# Editing a nanobody against a cupin protein from Natronincola ferrireducens

A lysine at the tip of a strand rich in isoleucine and leucine marks the binding site on the target, a cupin domain-containing protein from Natronincola ferrireducens. The binder is a 126-residue nanobody. All structures and binding effects described here are computed, not measured.

Target sequence, possibly a single domain: MMGEGCEGELEAIHLEGNQSNSMSFHSREEFSQNVEAIYCVKGQVKLKISIDNSMILDEGDIILITKKGNFSDLQLEMYNLKDEKAHLIRTSIHY

Starting nanobody: DVQLVESGGGLVQAGGSLRLSCAASGFTFSDYNMYWGRQAPGKGREWVSGITSDGSRRAYASSVKGRFTISRDNAKNTLYLQMNNLKPEDTALYYCVKTRGPTGIIIIDIDNDGYWGQGTQVTVSS

The two are predicted to dock like this:
Amino acid sequence: MMGEGCEGELEAIHLEGNQSNSMSFHSREEFSQNVEAIYCVKGQVKLKISIDNSMILDEGDIILITKKGNFSDLQLEMYNLKDEKAHLIRTSIHY
Amino acid sequence: DVQLVESGGGLVQAGGSLRLSCAASGFTFSDYNMYWGRQAPGKGREWVSGITSDGSRRAYASSVKGRFTISRDNAKNTLYLQMNNLKPEDTALYYCVKTRGPTGIIIIDIDNDGYWGQGTQVTVSS
């Protein structure tokens, strides 16, 4: 509920066919909410958020992943499920 | 008072099908995204499938995609999960969950802070 506003980061992600990538969540302890928005612009990817949470994003899918507090120990893993290059946009929002 | 009452669970053999229902009351059902979660014995809660308030977007955990179908009937205030080709690893207590936050986009809340119903047991024998 802080009145300090919000901050954001944006990243374009390109995965070659059958490639995987692992990255850390962007997380700011000074904010009460952390959000990762993942948009699959082209292709199909498997998104692994935690050991118990994974999902498949098809072209045109967008999801929000939300967590209070610190994301620092979480990894976001993406697996391109097709031979074709996948394109995604990742937006991190803190507020 | 928000109430979510799950039904349709039971014992079924591997390869079988079940349809879960969740009767919702105490809030304007059509204003909220909903999802199904599950918890197997000795394990944490797992997000299974979500659906936006108007039903326009749906998402599935990779372990169930292609086998499970989420749907909703806003006129009947009811959320559904059609489960086909069931496997022993689908054995769990299944919960209907009312989300928080914006509609129109599927939200995965790592903190599991939504409102969870009582659950309905699904047991898949081999």

Numbering is sequential along each chain, with no antibody scheme. Residues numbered 100 and above belong to the binder's third hypervariable loop, CDR3, which pairs backbone to backbone with the target's Leu64 and Thr66 and reaches its Lys68. The binder's framework meets a second stretch, target Ser54 to Asp58.

Each candidate is built on the current lead, initially the starting nanobody, and compared with it. Edits carry forward only when a candidate becomes the lead.

## 1. Arg100Glu + Ile107Gln + Ile110Leu

Arg100 lies near the like-charged target Lys68, and Ile107 rests on target Leu64. Ile110 nestles among the target's Phe25, Ile49, Ile65, Lys67 and Leu74. This candidate is predicted to bind better and becomes the current lead.

Glu100 has no steady partner, Gln107 hydrogen-bonds to target Thr66, and Leu110 keeps the contacts with Ile49, Ile65 and Lys67. Relief of charge repulsion is a plausible reason, but no edit is isolated.

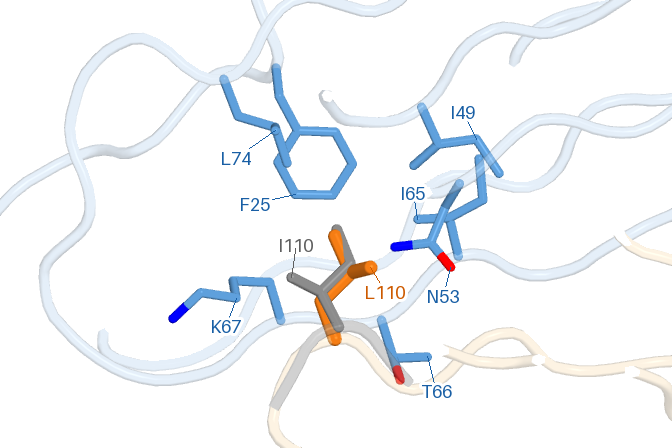
Ile110Leu beside target Phe25, Ile49, Ile65 and Lys67, with the old side chain gray, the new one orange and target residues blue. Throughout, dashed lines are the polar contacts of just the one model drawn; some don't hold up in repeat predictions, and the text doesn't count them.

## 2. Leu110Thr

Leu110 sits against the target's Ile49, Ile65 and Lys67. With threonine there, predicted affinity falls.

Thr110 adds a hydrogen bond to the backbone of target Thr66 and touches Leu74, but loses all three of those contacts. A short, polar side chain probably fills this greasy pocket poorly.

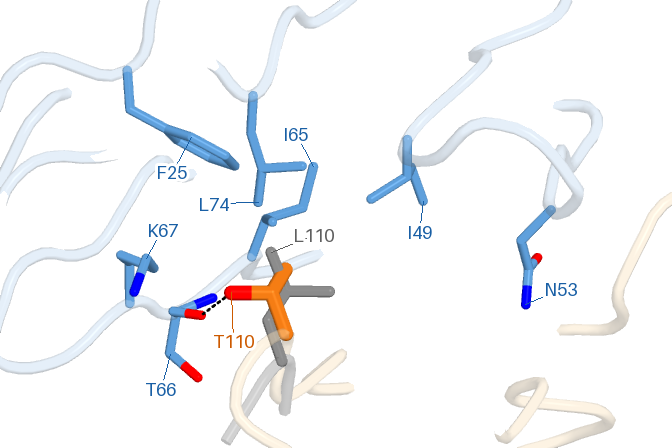
Leu110Thr with target Ile49, Ile65, Thr66 and Leu74.

## 3. Ile105Tyr + Asp109Leu

Ile105 covers target Ile62, Ile63 and Leu64, while Asp109 only grazes target Thr66. The modelled interaction is essentially unchanged, and the current lead stands.

Tyr105 lies on Ile62 and Leu64, and Leu109 leans on Thr66. However, Gln107 loses its hold on Thr66, and Asp111 its hydrogen bond to the target's Lys68 backbone. Gains and losses may cancel.

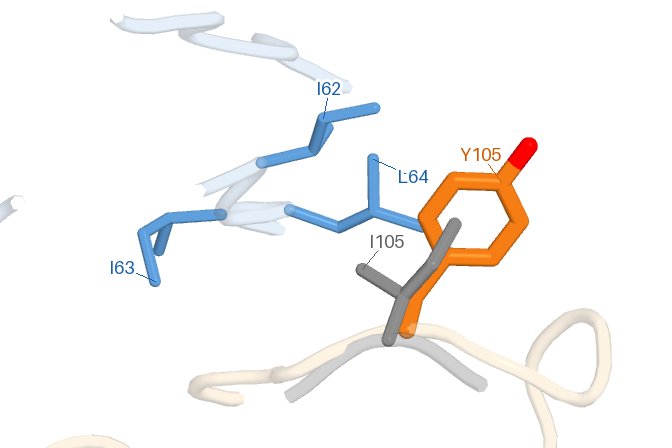
Ile105Tyr with target Ile62, Ile63 and Leu64.

## 4. Ile105Tyr + Gln107Val

Ile105 again starts on target Ile62 through Leu64, and Gln107 is hydrogen-bonded to target Thr66. The pair of edits is predicted to strengthen binding, making this the current lead.

Tyr105 covers Ile62 and Leu64, Val107 meets Leu64, and Ile106 regains a contact with target Ile63. Valine suits strands, and both new side chains can bury nonpolar surface. Comparison with candidate 3 hints that valine helps, though Leu109 may instead have masked a benefit from tyrosine.

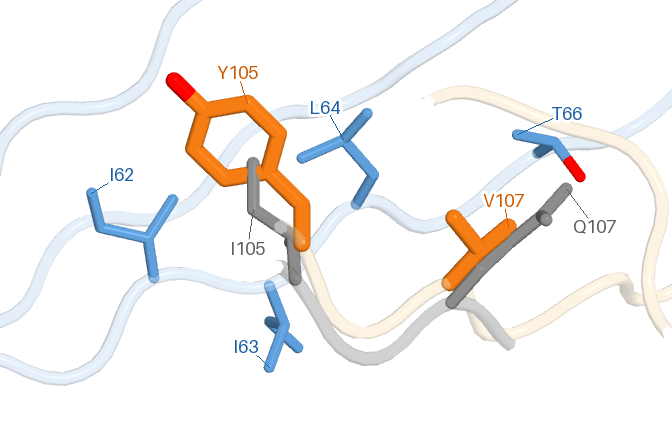
Ile105Tyr + Gln107Val with target Ile62, Leu64 and Thr66.

## 5. Arg57Asn + Asp111Trp + Asp113Trp

The binder's Arg57, in CDR2, hydrogen-bonds to the backbone of target Gly60. Asp111 and Asp113 form salt bridges with target Lys67 and Lys68, respectively. Replacing all three is computed to be highly unfavorable.

The complex cannot be modelled with confidence, so the new contacts are unknown. Trading two charge partners of the lysines for bulky rings is a likely cause, although the Arg57 edit may contribute.

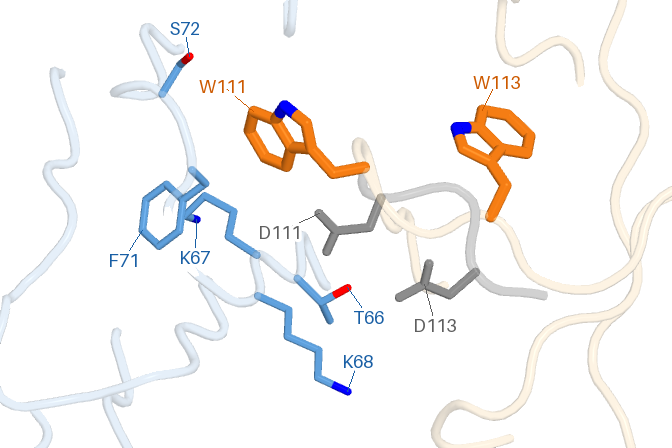
Asp111Trp + Asp113Trp with target Lys67, Lys68 and Phe71.

## 6. Pro102Lys

Pro102, early in CDR3, touches target Leu64. Predicted affinity rises with lysine, and this candidate takes over as the current lead.

Lys102 makes no lasting contact with the target, so the contacts do not explain the gain. Removing proline's backbone constraint might let the loop settle more comfortably.

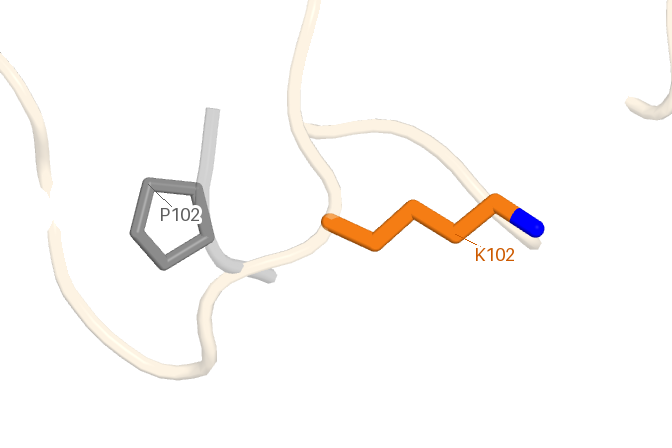
Pro102Lys, with the old binder laid onto the new pose and no target residue near enough to draw.

## 7. Leu110Asn

In the current lead, Leu110 is enclosed by target Phe25, Ile49, Ile65 and Lys67. The asparagine variant is predicted to bind far worse.

Asn110 gives up those contacts, touches target Leu74, and hydrogen-bonds to target Ser50 and the Asp73 backbone. The binder's Arg57 and Tyr60 also lose their hydrogen bonds. As with threonine, new polar bonds apparently cannot replace hydrophobic burial.

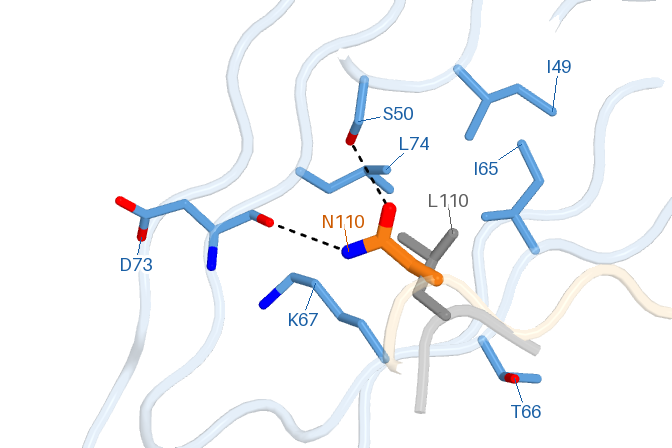
Leu110Asn with target Ile49, Ser50, Ile65, Asp73 and Leu74.

## 8. Arg57Lys + Asp111Ala

The binder's Arg57 reaches the backbone of target Gly60. Asp111 bridges to target Lys67 and hydrogen-bonds to the Lys68 backbone. The modelled interaction gets much weaker.

Lys57 finds no stable partner, Ala111 merely brushes the target, and Asp113 loses its salt bridge too. Leaving both target lysines without these partners probably matters, but the two edits cannot be separated.

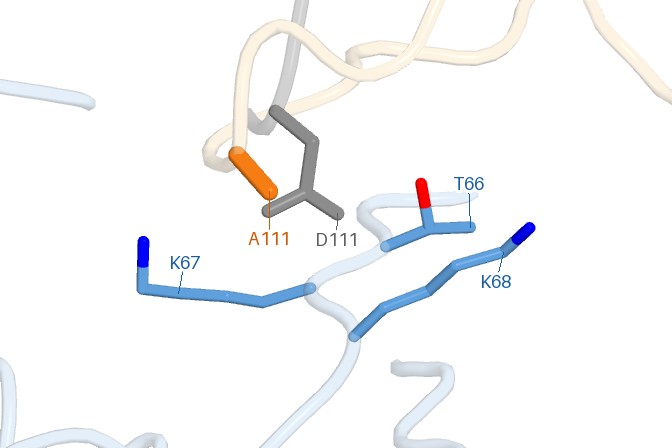
Asp111Ala with target Thr66, Lys67 and Lys68.

## 9. Tyr105Gly + Ile106Pro

Tyr105 lies over target Ile62 and Leu64. Ile106 touches target Ile63 and pairs with the Leu64 backbone. Together the edits are predicted to weaken binding.

Gly105 hardly reaches the target, while Pro106 keeps the backbone bond and shifts to Ile62. The binder's Trp47 and Tyr60 lose backbone hydrogen bonds. Glycine and proline both favor strands poorly, so either could unsettle the pairing.

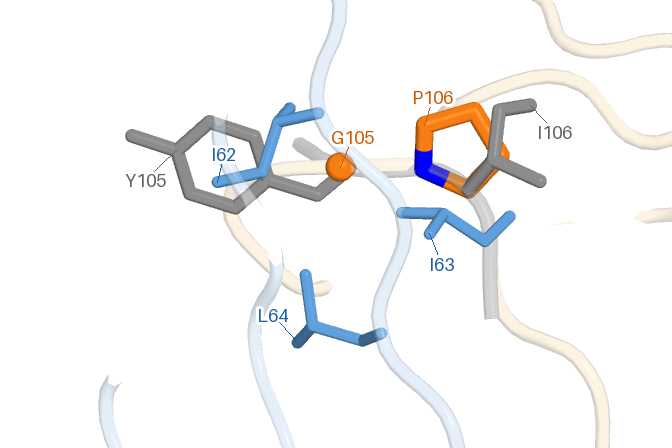
Tyr105Gly + Ile106Pro with target Ile62, Ile63 and Leu64.

## 10. Asp111Glu

Asp111 touches both target lysines and forms a salt bridge with Lys67. Lengthening it by one methylene is computed to be strongly unfavorable.

Glu111 still touches the lysines, keeps the Lys68 backbone bond and reaches target Phe71, but the salt bridge disappears. The binder's Tyr60 also loses its bond to target Ile56. Negative charge alone seems insufficient: the carboxylate probably has to sit at aspartate's distance from the backbone.

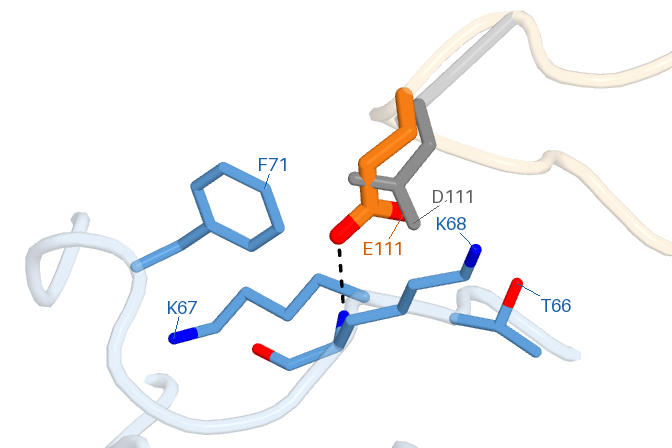
Asp111Glu with target Lys67, Lys68 and Phe71.

## 11. Tyr105Arg

The ring of Tyr105 rests on target Ile62 and Leu64. Predicted affinity falls sharply with arginine.

Arg105 touches the same two residues, yet the binder's Arg57 and Tyr60 lose their hydrogen bonds to the target backbone. A charged group is probably costly on this nonpolar patch, which accommodates both isoleucine and tyrosine.

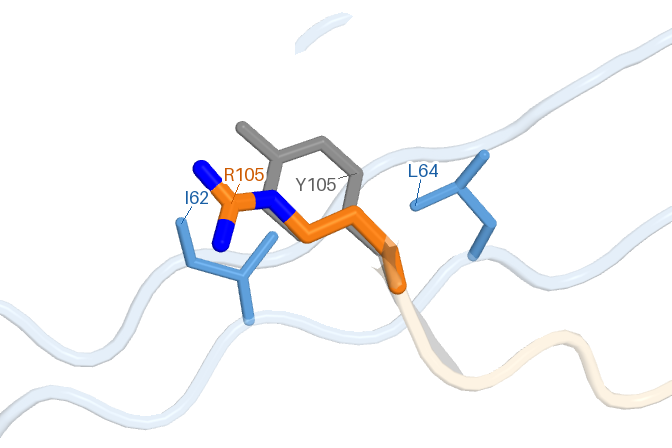
Tyr105Arg with target Ile62 and Leu64.

## 12. Ile106Pro

Ile106 contacts target Ile63 and bonds to the Leu64 backbone. With proline as the only edit, the candidate is predicted to bind worse.

The backbone bond survives, but Pro106 leaves Ile63, and the binder's Arg57 and Tyr60 lose hydrogen bonds. The missing isoleucine contact may be responsible. Proline alone could therefore account for candidate 9, leaving the effect of glycine uncertain.

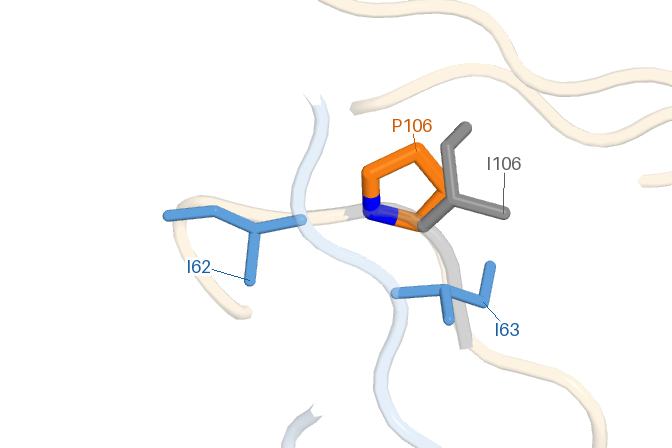
Ile106Pro with target Ile62 and Ile63.

## 13. Ile108Arg + Asp111Arg

Ile108 lies among target Ile49, Met55 and Ile65, with backbone bonds to Leu64 and Thr66. Asp111 pairs with target Lys67. The two arginines are predicted to weaken binding greatly.

Arg108 keeps the backbone bonds and hydrogen-bonds to target Asn53, but leaves Ile49 and Met55. Arg111 touches only Lys68, and the salt bridges at both 111 and 113 vanish. Charge in a hydrophobic cluster and repulsion by the lysines could each contribute.

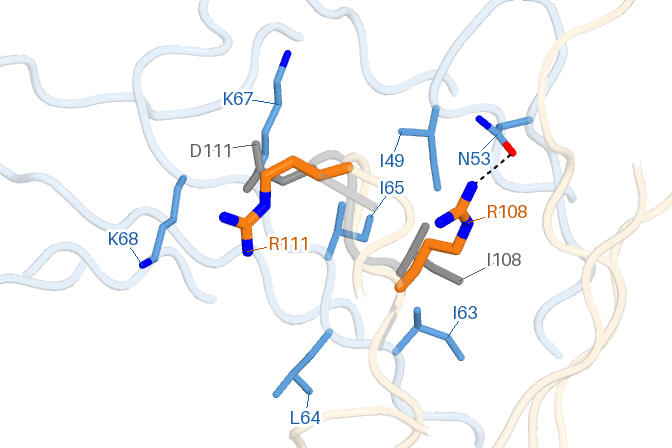
Ile108Arg + Asp111Arg with target Ile49, Asn53, Ile65, Lys67 and Lys68.

## 14. Asp109Ser + Asp111Gln

Asp109 skims target Thr66, and Asp111 holds target Lys67 by a salt bridge. Here the modelled interaction gets far weaker.

Ser109 stays just as peripheral. Gln111 preserves the lysine contacts and the Lys68 backbone bond, but being neutral cannot form the salt bridge. That loss, shared with glutamate, is the likelier cause, although Ser109 is not tested alone.

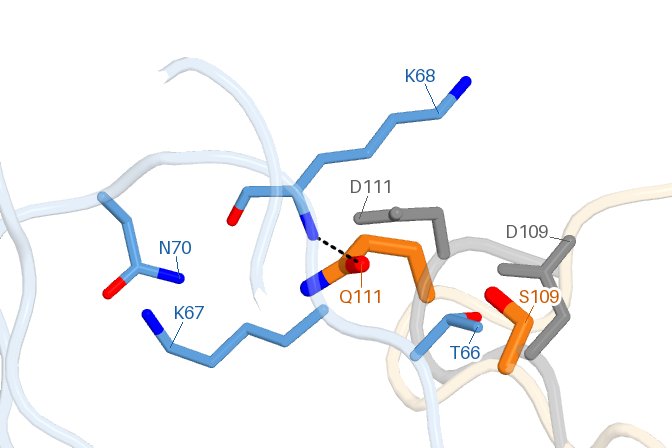
Asp109Ser + Asp111Gln with target Thr66, Lys67 and Lys68.

## 15. Asp113Asn

Asp113 forms a salt bridge with target Lys68. Substituting its neutral amide is computed to be unfavorable.

Asn113 makes only a glancing contact with Lys68. Because the two side chains are nearly the same size, the lost charge is the probable explanation.

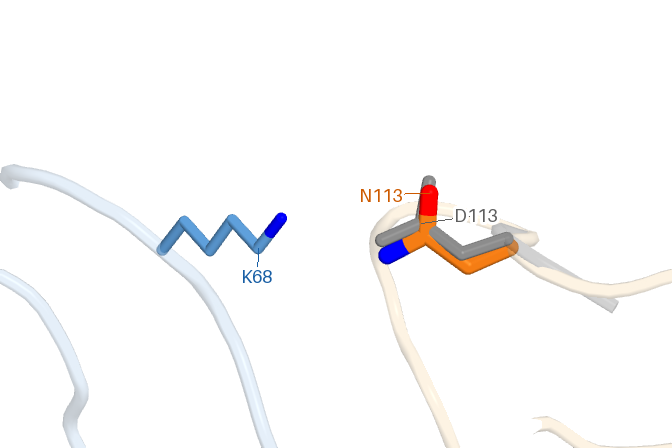
Asp113Asn with target Lys68.

## 16. Ile106Leu

Ile106 leans on target Ile63 beside its backbone bond to Leu64. With the isomer leucine, predicted affinity falls.

Leu106 retains the backbone bond but, like proline, loses Ile63, which Ile108 now touches instead. Isoleucine's branching next to the backbone may suit both the strand and that contact.

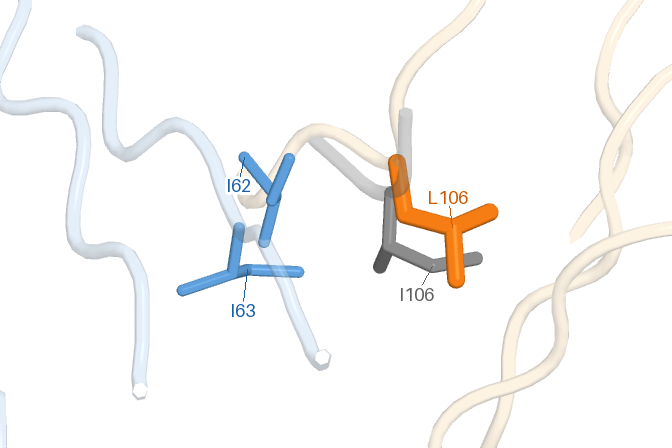
Ile106Leu with target Ile62 and Ile63.

## The final design and what the target wants

The best design overall is candidate 6, which differs from the start by Arg100Glu + Pro102Lys + Ile105Tyr + Ile107Val + Ile110Leu. It is predicted to bind far better than the starting nanobody, and its interface is modelled with confidence. In this model, Glu100 joins Asp113 in forming a salt bridge with target Lys68.

Final sequence: DVQLVESGGGLVQAGGSLRLSCAASGFTFSDYNMYWGRQAPGKGREWVSGITSDGSRRAYASSVKGRFTISRDNAKNTLYLQMNNLKPEDTALYYCVKTEGKTGYIVIDLDNDGYWGQGTQVTVSS

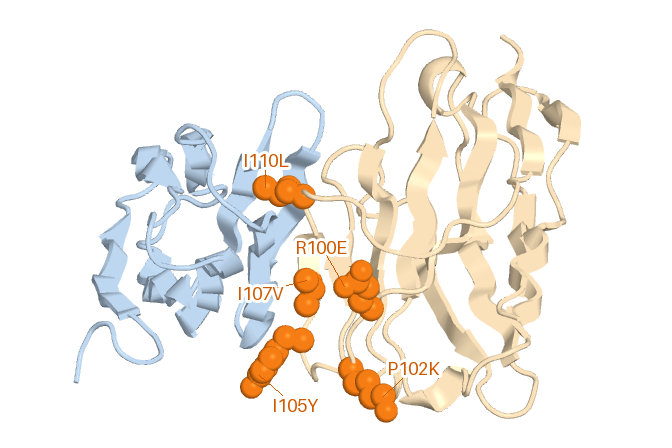
The whole final complex, with the target pale blue, the binder pale orange and side chains that differ from the start as orange spheres.

The predictions favor a CDR3 strand that pairs with target Leu64 and Thr66 through binder positions 106, 108 and 110. Its side chains are best kept hydrophobic: isoleucine at 106 against Ile63, isoleucine at 108 against Ile49, Met55 and Ile65, and leucine at 110 in the pocket by Phe25. Tyrosine at 105 and valine at 107 together cover the target's Ile62 and Leu64, and lysine is preferred to proline at 102 for reasons that remain unclear.

At target Lys67 and Lys68, the models favor acids: specifically aspartate at 111, supported by Asp113 and perhaps Glu100. The binder's Trp47, Tyr60, Ser62 and Lys65 supply a second anchor on target Asn53 to Asp58, though none is tested by an edit. The predictions argue against polar residues at 110, arginine at 105, proline or leucine at 106, and any edit that breaks the salt bridges to the lysines, even one that keeps the charge.